Tuning a minibinder against 7-carboxy-7-deazaguanine synthase

Target sequence: MMDQIKEDLLLKEGKVLPLMEEFYSIQGEGYHTGKAAYFIRIGGCDVGCSWCDIKESWNRKLYPPTDTLKITEHANQYPGKAVVVTGGEPLMYNLDFLCQELKAKNILRFLESSGAHPFSGDWSWICVSPKRNSPPVPSVYNKANELKVVIQTIEDFDWAEENAQIVSTLSTLSEWRF

Starting binder, 74 residues: QPRRASLEILNPPKGQKPGDPPRRADVELRILGRTRRAIADVWLDDDGNRVTNVSVPFAGKTLTIIAREPDPEQ

Here is the predicted structure of the unmutated complex.
Amino acid sequence: MMDQIKEDLLLKEGKVLPLMEEFYSIQGEGYHTGKAAYFIRIGGCDVGCSWCDIKESWNRKLYPPTDTLKITEHANQYPGKAVVVTGGEPLMYNLDFLCQELKAKNILRFLESSGAHPFSGDWSWICVSPKRNSPPVPSVYNKANELKVVIQTIEDFDWAEENAQIVSTLSTLSEWRF
Amino acid sequence: QPRRASLEILNPPKGQKPGDPPRRADVELRILGRTRRAIADVWLDDDGNRVTNVSVPFAGKTLTIIAREPDPEQ
């Protein structure tokens, strides 16, 4: 049995991750819909949203720490040469080591996150799905390549507009130095 | 109250299969009090009847709208 202190250090370094599931499939949402990729779903989520279809992912204690190198070895067995890291909320964890090992294997790295936590990892594409309860930190808006908004009712377009305003305002400030 | 943002696909595609590339479609995007036309990538459901994803360039990023039916419990 792993010592709790040793496990916490390995988690802090990203050498283990609370893996909920991993599988090879076709991306079904977002700009890269239709691309074959290896999905790595990280357990644990402190965001919580009513439309989340993976609510069991919110409790990381249900998912034993898994050696990050084994995850990257599994991903490397598939021809797609692309990984989607999703979860719960993957930015709750240090993703630097995972990305370093995937990059060394020439595997593209796609992040799916709410953006509510400090950024870690080196990504080929960053997709942020902003949540009202825990909106993205400003630095994540700058790094995101894609903003993804789920629409279940017409009112959800208001949230899309709020995020478009943030992005537009940041672009303007960068050019004009308010 | 404030006008809501909206996106209208002007010539909706049909017959797209899973795994196909997205269809390029003209859209009319109303956002931040302005209406503009753009070319967007559009994906359909497995039956080829309903739009599920629309990605449009906005402010140097990709804005993606995912259409999902409300699910009261799931």
């Amino acid at each position: 049995m792993m010592d709790q202190i040793k496990e916490d250090l390995l988690l802090k370094e990203g050498k283990v991750l609370p893996l909920m599931e991993e599988f090879y499939s076709i991306q079904g949402e977002g700009y890269h819909t239709g691309k074959a990729a290896y999905f790595i779903r990280i357990g644990g989520c402190d965001v919580g949203c009513s439309w989340c279809d993976i609510k069991e992912s919110w409790n990381r204690k249900l998912y034993p720490p898994t050696d990050t190198l084994k995850i990257t070895e599994h991903a490397n067995q598939y021809p797609g040469k692309a990984v989607v890291v999703t979860g719960g909320e993957p930015l709750m964890y240090n993703l630097d080591f995972l990305c370093q090992e995937l990059k060394a294997k020439n595997i593209l790295r796609f992040l799916e996150s709410s953006g509510a936590h400090p950024f870690s990892g080196d990504w080929s594409w960053i997709c942020v799905s902003p949540k009202r309860n825990s909106p993205p930190v400003p630095s994540v808006y700058n790094k995101a390549n894609e903003l993804k908004v789920v629409i279940q009712t017409i009112e959800d377009f208001d949230w899309a507009e709020e995020n478009a305003q943030i992005v537009s305002t940041l672009s303007t400030l960068s050019e004009w130095r308010f | 109250q404030p006008r809501r943002a909206s996106l209208e696909i002007l010539n909706p595609p049909k017959g797209q299969k899973p795994g196909d590339p997205p269809r390029r479609a003209d859209v009319e995007l109303r956002i931040l009090g302005r209406t503009r036309r753009a070319i967007a990538d559009v994906w359909l459901d497995d039956d080829g009847n309903r739009v599920t994803n629309v990605s449009v360039p906005f402010a140097g990023k990709t804005l993606t709208i995912i259409a999902r039916e409300p699910d009261p419990e799931q």

The site centred on a target strand running from E146 to I151. It was flanked by a helical stretch that included F157, E161, A164 and V167, and by a loop around E29 and Y31. The binder laid its fifth strand alongside the target strand, with T62, T64, I66 and R68 pairing through backbone hydrogen bonds. All structures and binding outcomes here were computed from models, and none was measured.

The first mutant combined W43Y and S55V, and the prediction was no shift in binding. In the binder's third strand, W43 had rested against the target's Y31 and T33 and hydrogen-bonded to the T33 backbone. The smaller tyrosine kept only the contact with T33. In the fourth strand, S55 had just grazed the target's G30, Y31 and E146, whereas valine sat firmly against G30 and Y31. The binder's N53 also gained a hydrogen bond to the backbone of target G28. Losses and gains may have cancelled, and neither mutation was kept.

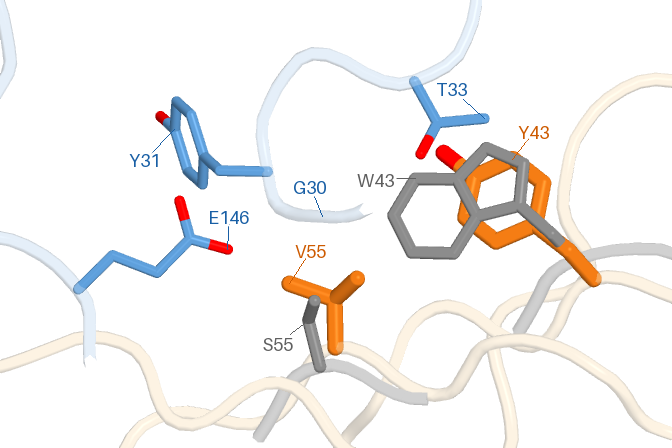
W43Y and S55V near target G30, Y31, T33 and E146, with old side chains in gray, new ones in orange and target residues in blue. Throughout, dashed lines are the polar contacts of just the one model drawn; the text counts only contacts that most of the models share.

The F58R mutant, set against the starting design, was predicted to be a weaker binder. F58, in the binder's fourth strand, had lain against A164 on the target's helix, and with arginine there the complex could not be modelled reliably. An alanine offers a small nonpolar surface that suits a flat ring but does nothing to compensate a charge, which may explain the decline. Phenylalanine stayed.

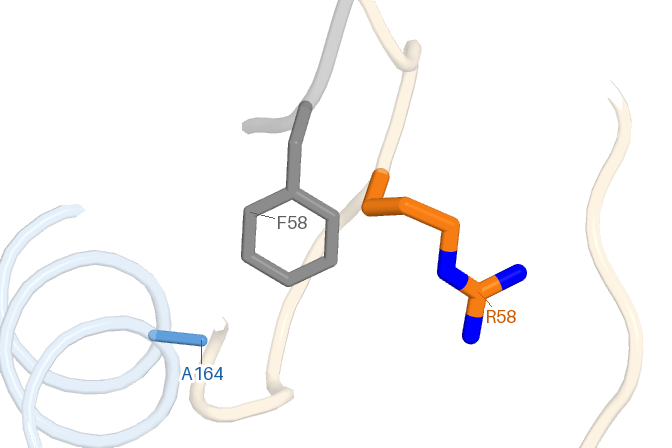
F58R beside target A164, with the mutant laid onto the earlier design's pose.

For A67V with R68D, both in the binder's fifth strand, the expected binding was far stronger than the starting design's. Valine at 67 only brushed the target's I151, as alanine had. R68 had formed a salt bridge with target E29 and leaned on V150. Aspartate gave up both, kept the backbone pairing with I151, and touched and hydrogen-bonded to the target's Q152.

The whole binder also shifted. Its L7 met target F157, its R24 met T33, and its N53 bonded to the G28 backbone. Meanwhile binder R4 lost target I154 and its salt bridge to D158, and binder I31 left A164. The gain may have come from this reseating, but it could not be assigned to either mutation alone. Both were carried forward as the best design so far.

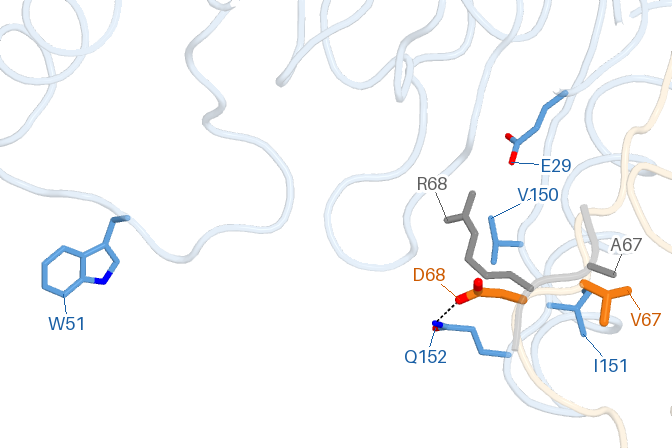
A67V and R68D with target E29, W51, V150, I151 and Q152.

The mutant carrying I65P and I66V was predicted to bind far less tightly than the best design so far. Binder I65 had rested on the target's I151. Binder I66 had contacted E29, K148 and V150 while its backbone paired with V149 and I151. The mutant had no dependable placement on the target. Proline lacks a backbone NH and fits poorly within a sheet, so it was a plausible culprit, though the two mutations were not separated. Both were dropped.

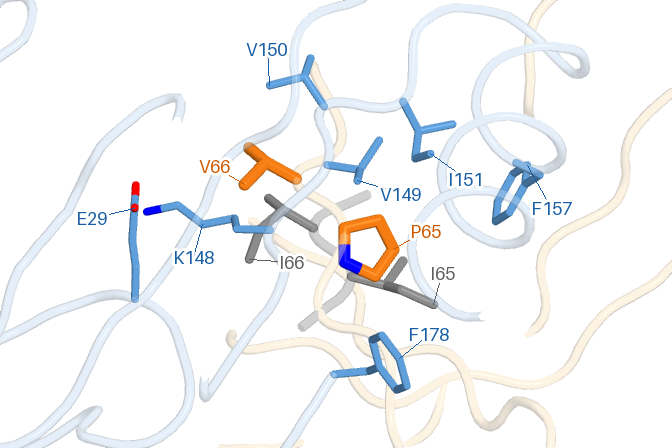
I65P and I66V with target residues including E29, K148, V149, V150, I151 and F157.

I66L on its own probably meant a large loss in affinity, going by the prediction. Where isoleucine had fitted against the target's E29, K148 and V150, leucine left the binding arrangement uncertain. The two residues have the same size and similar hydrophobicity, but isoleucine branches at the beta carbon, next to the backbone, which favors an extended strand. Leucine branches one carbon further out, and that difference in shape may have disturbed the pairing. It was not kept.

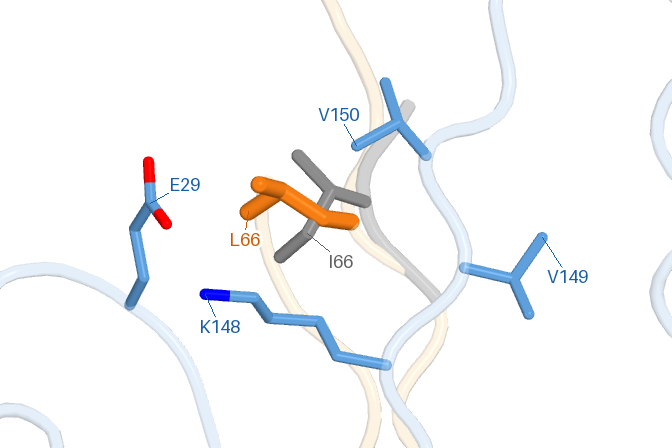
I66L with target E29, K148, V149 and V150.

The predicted effect of I65D on target engagement was a steep reduction from the best design so far. Isoleucine had made a nonpolar contact with the target's I151, and no trustworthy complex emerged with aspartate. A carboxylate is costly to strip of water beside a hydrocarbon side chain, and aspartate is also a poor strand former. Like the earlier proline, it may have removed both a hydrophobic contact and support for the strand. I65 remained.

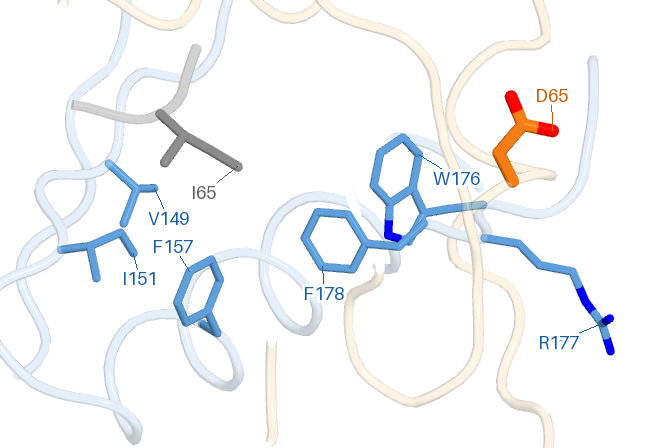
I65D laid onto the earlier design's pose, near target V149, I151, F157, W176, R177 and F178.

Introducing F58L brought a large predicted decline in binding. In the best design so far, the binder's F58 sat among the target's L147, A164, V167 and W176. The leucine mutant could not be positioned with any certainty. Since leucine is also nonpolar, hydrophobicity alone seemed insufficient here, and the patch may need the reach and flat face of a ring. The mutation was discarded.

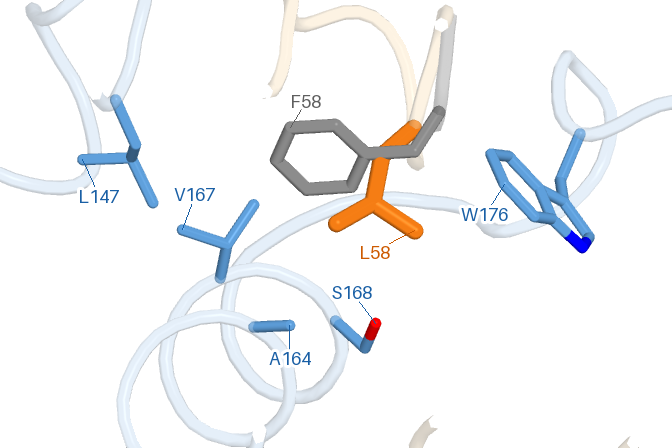
F58L with target L147, A164, V167, S168 and W176.

The R34W mutant was modelled as a weaker binder than the best design so far. R34, in the binder's third strand, had been close to the target's R177, so replacing it removed a potential repulsion between positive charges. Tryptophan, however, found no consistent partner on the target. The contacts did not explain the loss, and arginine was retained.

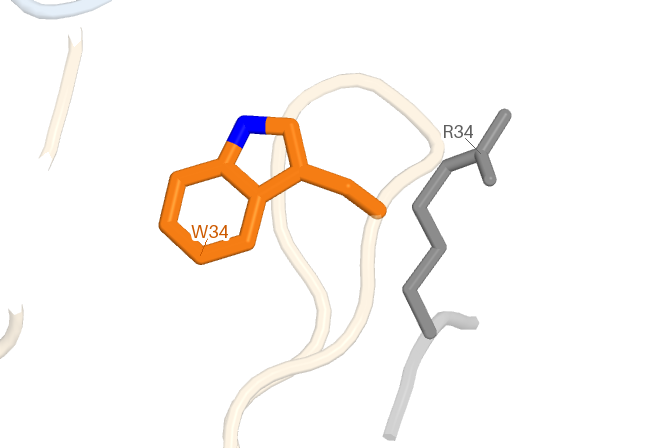
R34W with the old binder laid onto the new pose, and no target residue close enough to be drawn.

With L63Y and I66Q together, binding was expected to be far weaker than that of the best design so far. L63, in the binder's fifth strand, had nestled against the target's L147 and W176, while I66 had lain against E29, K148 and V150. The mutant's position on the target was unresolved. Tyrosine may have been too bulky for leucine's nonpolar niche, and glutamine lacks beta branching, so either could have contributed. Neither was adopted.

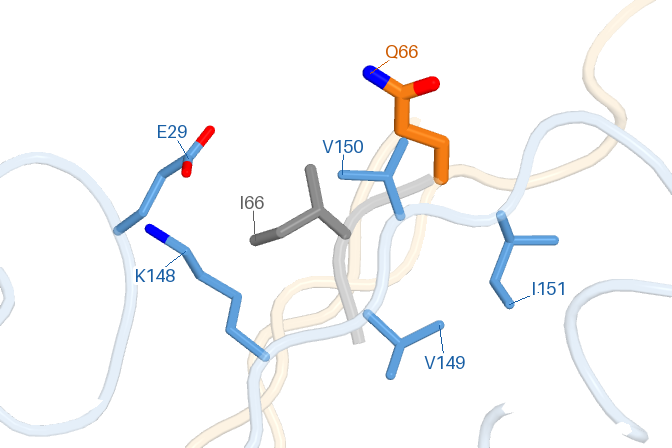
I66Q laid onto the earlier design's pose, with target E29, K148, V149, V150 and I151.

The I66T mutant was predicted to bind more tightly than the best design so far. Threonine preserved the backbone hydrogen bonds to the target's V149 and I151, while giving up isoleucine's side-chain contacts with E29, K148 and V150. Elsewhere, binder R4 regained target I154 and the salt bridge to D158, and binder I31 reached A160. Binder R24 lost target T33, and binder N53 lost its hydrogen bonds to G28 and T33.

Threonine is beta-branched like isoleucine, but smaller and more polar, so it may have supported the strand while sitting more comfortably near the target's charged E29 and K148. That reading fitted the losses with leucine and glutamine. Valine is beta-branched too, but it had been tried only beside a proline. I66T joined A67V and R68D in the new best design so far.

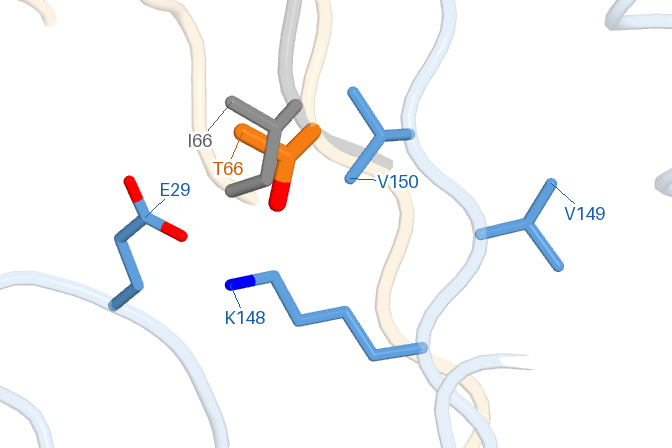
I66T with target E29, K148, V149 and V150.

Restoring arginine with D68R probably made no real difference to affinity, according to the model. By this stage the binder's D68 held only its backbone pairing with target I151. Arginine kept that and re-formed the salt bridge to E29. Binder T62 also picked up target W125, while binder N53 lost E29. The salt bridge thus brought no net predicted benefit, and aspartate was not essential in this background. This hinted that A67V had mattered in the earlier pair, although I66T had since changed the context. D68 stayed.

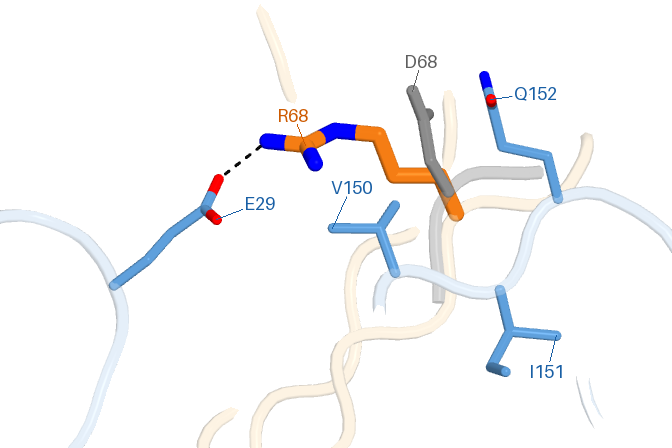
D68R with target E29, V150, I151 and Q152.

The computed effect of T62I left target engagement comparable to that of the best design so far. Near the start of the binder's fifth strand, T62 had touched the target's Y31 and E146 and paired with the backbone of N145 and L147. Isoleucine preserved all of this and reached W125, and binder S55 gained contact with Y31. The shared beta-branched shape may have mattered more than the added nonpolar surface. Threonine was retained.

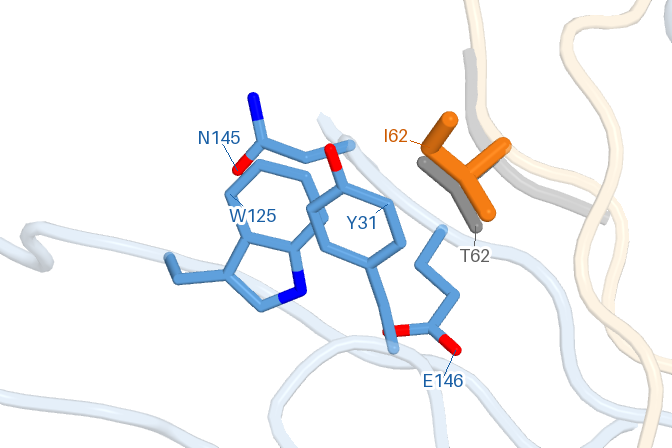
T62I with target Y31, W125, N145 and E146.

Introducing F58Q and A59V produced a sharp drop in predicted binding. Binder F58 had covered the target's A164, V167 and S168, and A59, in the adjoining loop, had touched V167. No convincing arrangement was found for the mutant. Losing the ring matched the earlier declines at position 58, but a bulkier valine might also have crowded the loop. Both mutations were set aside.

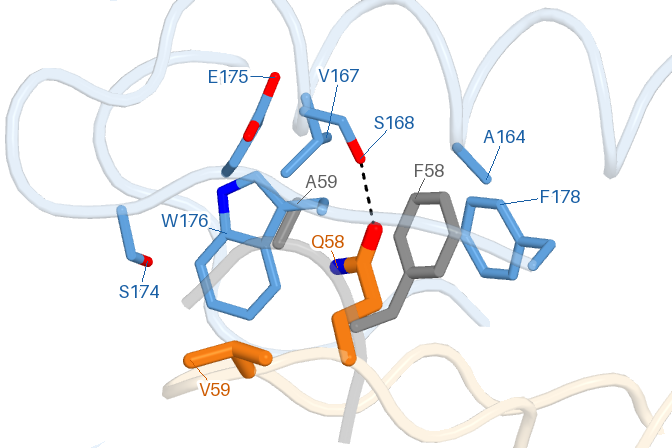
F58Q and A59V with target residues including A164, V167, S168 and W176.

The D68Q mutant, compared with the best design so far, was a far weaker binder in the prediction. Glutamine kept the backbone pairing with target I151 and added contact with V150. Binder R4 gained target F157 and binder T66 gained K148, but binder W43 lost E29 and binder F58 came away from V167 and S168. The loosening around F58 may have contributed, yet the contacts did not show why glutamine fared so much worse than either aspartate or arginine. It was not carried forward.

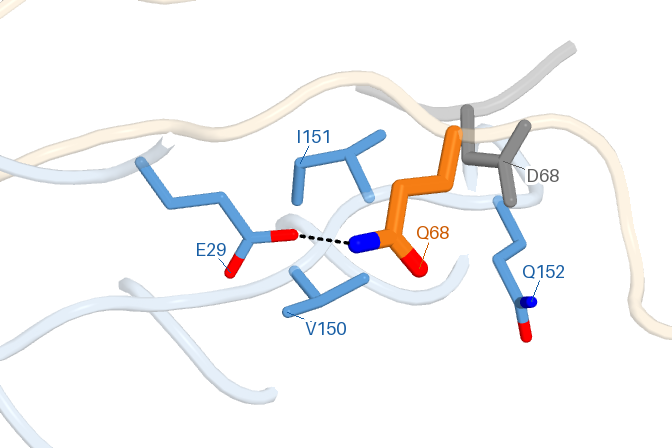
D68Q with target E29, V150, I151 and Q152.

For F58L, now in the design containing T66, the expected binding was far weaker than that of the best design so far. Phenylalanine had spanned the target's A164, V167 and S168, and leucine again left the complex poorly defined. Seeing this in both backgrounds strengthened the inference that the ring's size and shape mattered. F58 stayed.

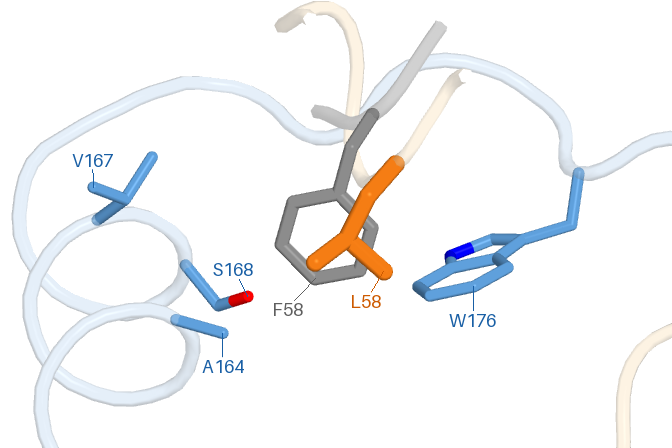
F58L with target A164, V167, S168 and W176.

The best design overall carried I66T, A67V and R68D. It was predicted to bind far better than the starting design, with a confidently modelled interface.

Final binder: QPRRASLEILNPPKGQKPGDPPRRADVELRILGRTRRAIADVWLDDDGNRVTNVSVPFAGKTLTITVDEPDPEQ

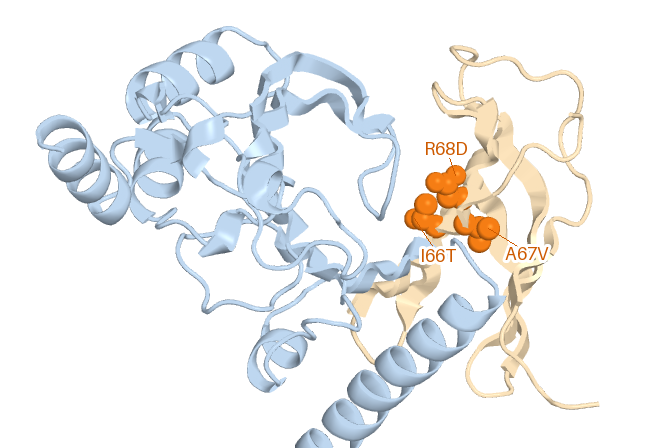
The final complex, with the target in pale blue, the binder in pale orange and side chains that differ from the start as orange spheres.

Against this target, the predictions favored a binder strand paired with the target backbone from N145 to I151, through binder positions 62, 64, 66 and 68. Beta-branched residues suited it: threonine or isoleucine at 62, isoleucine at 65, and threonine ahead of isoleucine at 66. Valine at 67, against target I151, was favored together with aspartate at 68, where arginine later did about as well.

On the target's helical face, the predictions favored phenylalanine at binder position 58, over A164, V167 and S168. Around it, the final model placed the binder's nonpolar L7, I31 and L32 along the helix, R4 in a salt bridge with target D158, and K61 against the backbone of target Y141, N142 and A144. These supporting positions were never varied.

The predictions argued against replacing the binder's F58, and against aspartate at 65, leucine at 66, glutamine at 68 and tryptophan at 34. The pairs I65P with I66V and L63Y with I66Q were also disfavored. Extra side-chain contacts did not reliably improve predicted binding, and the designs that fared best kept both the strand pairing and the aromatic contact with the helix intact.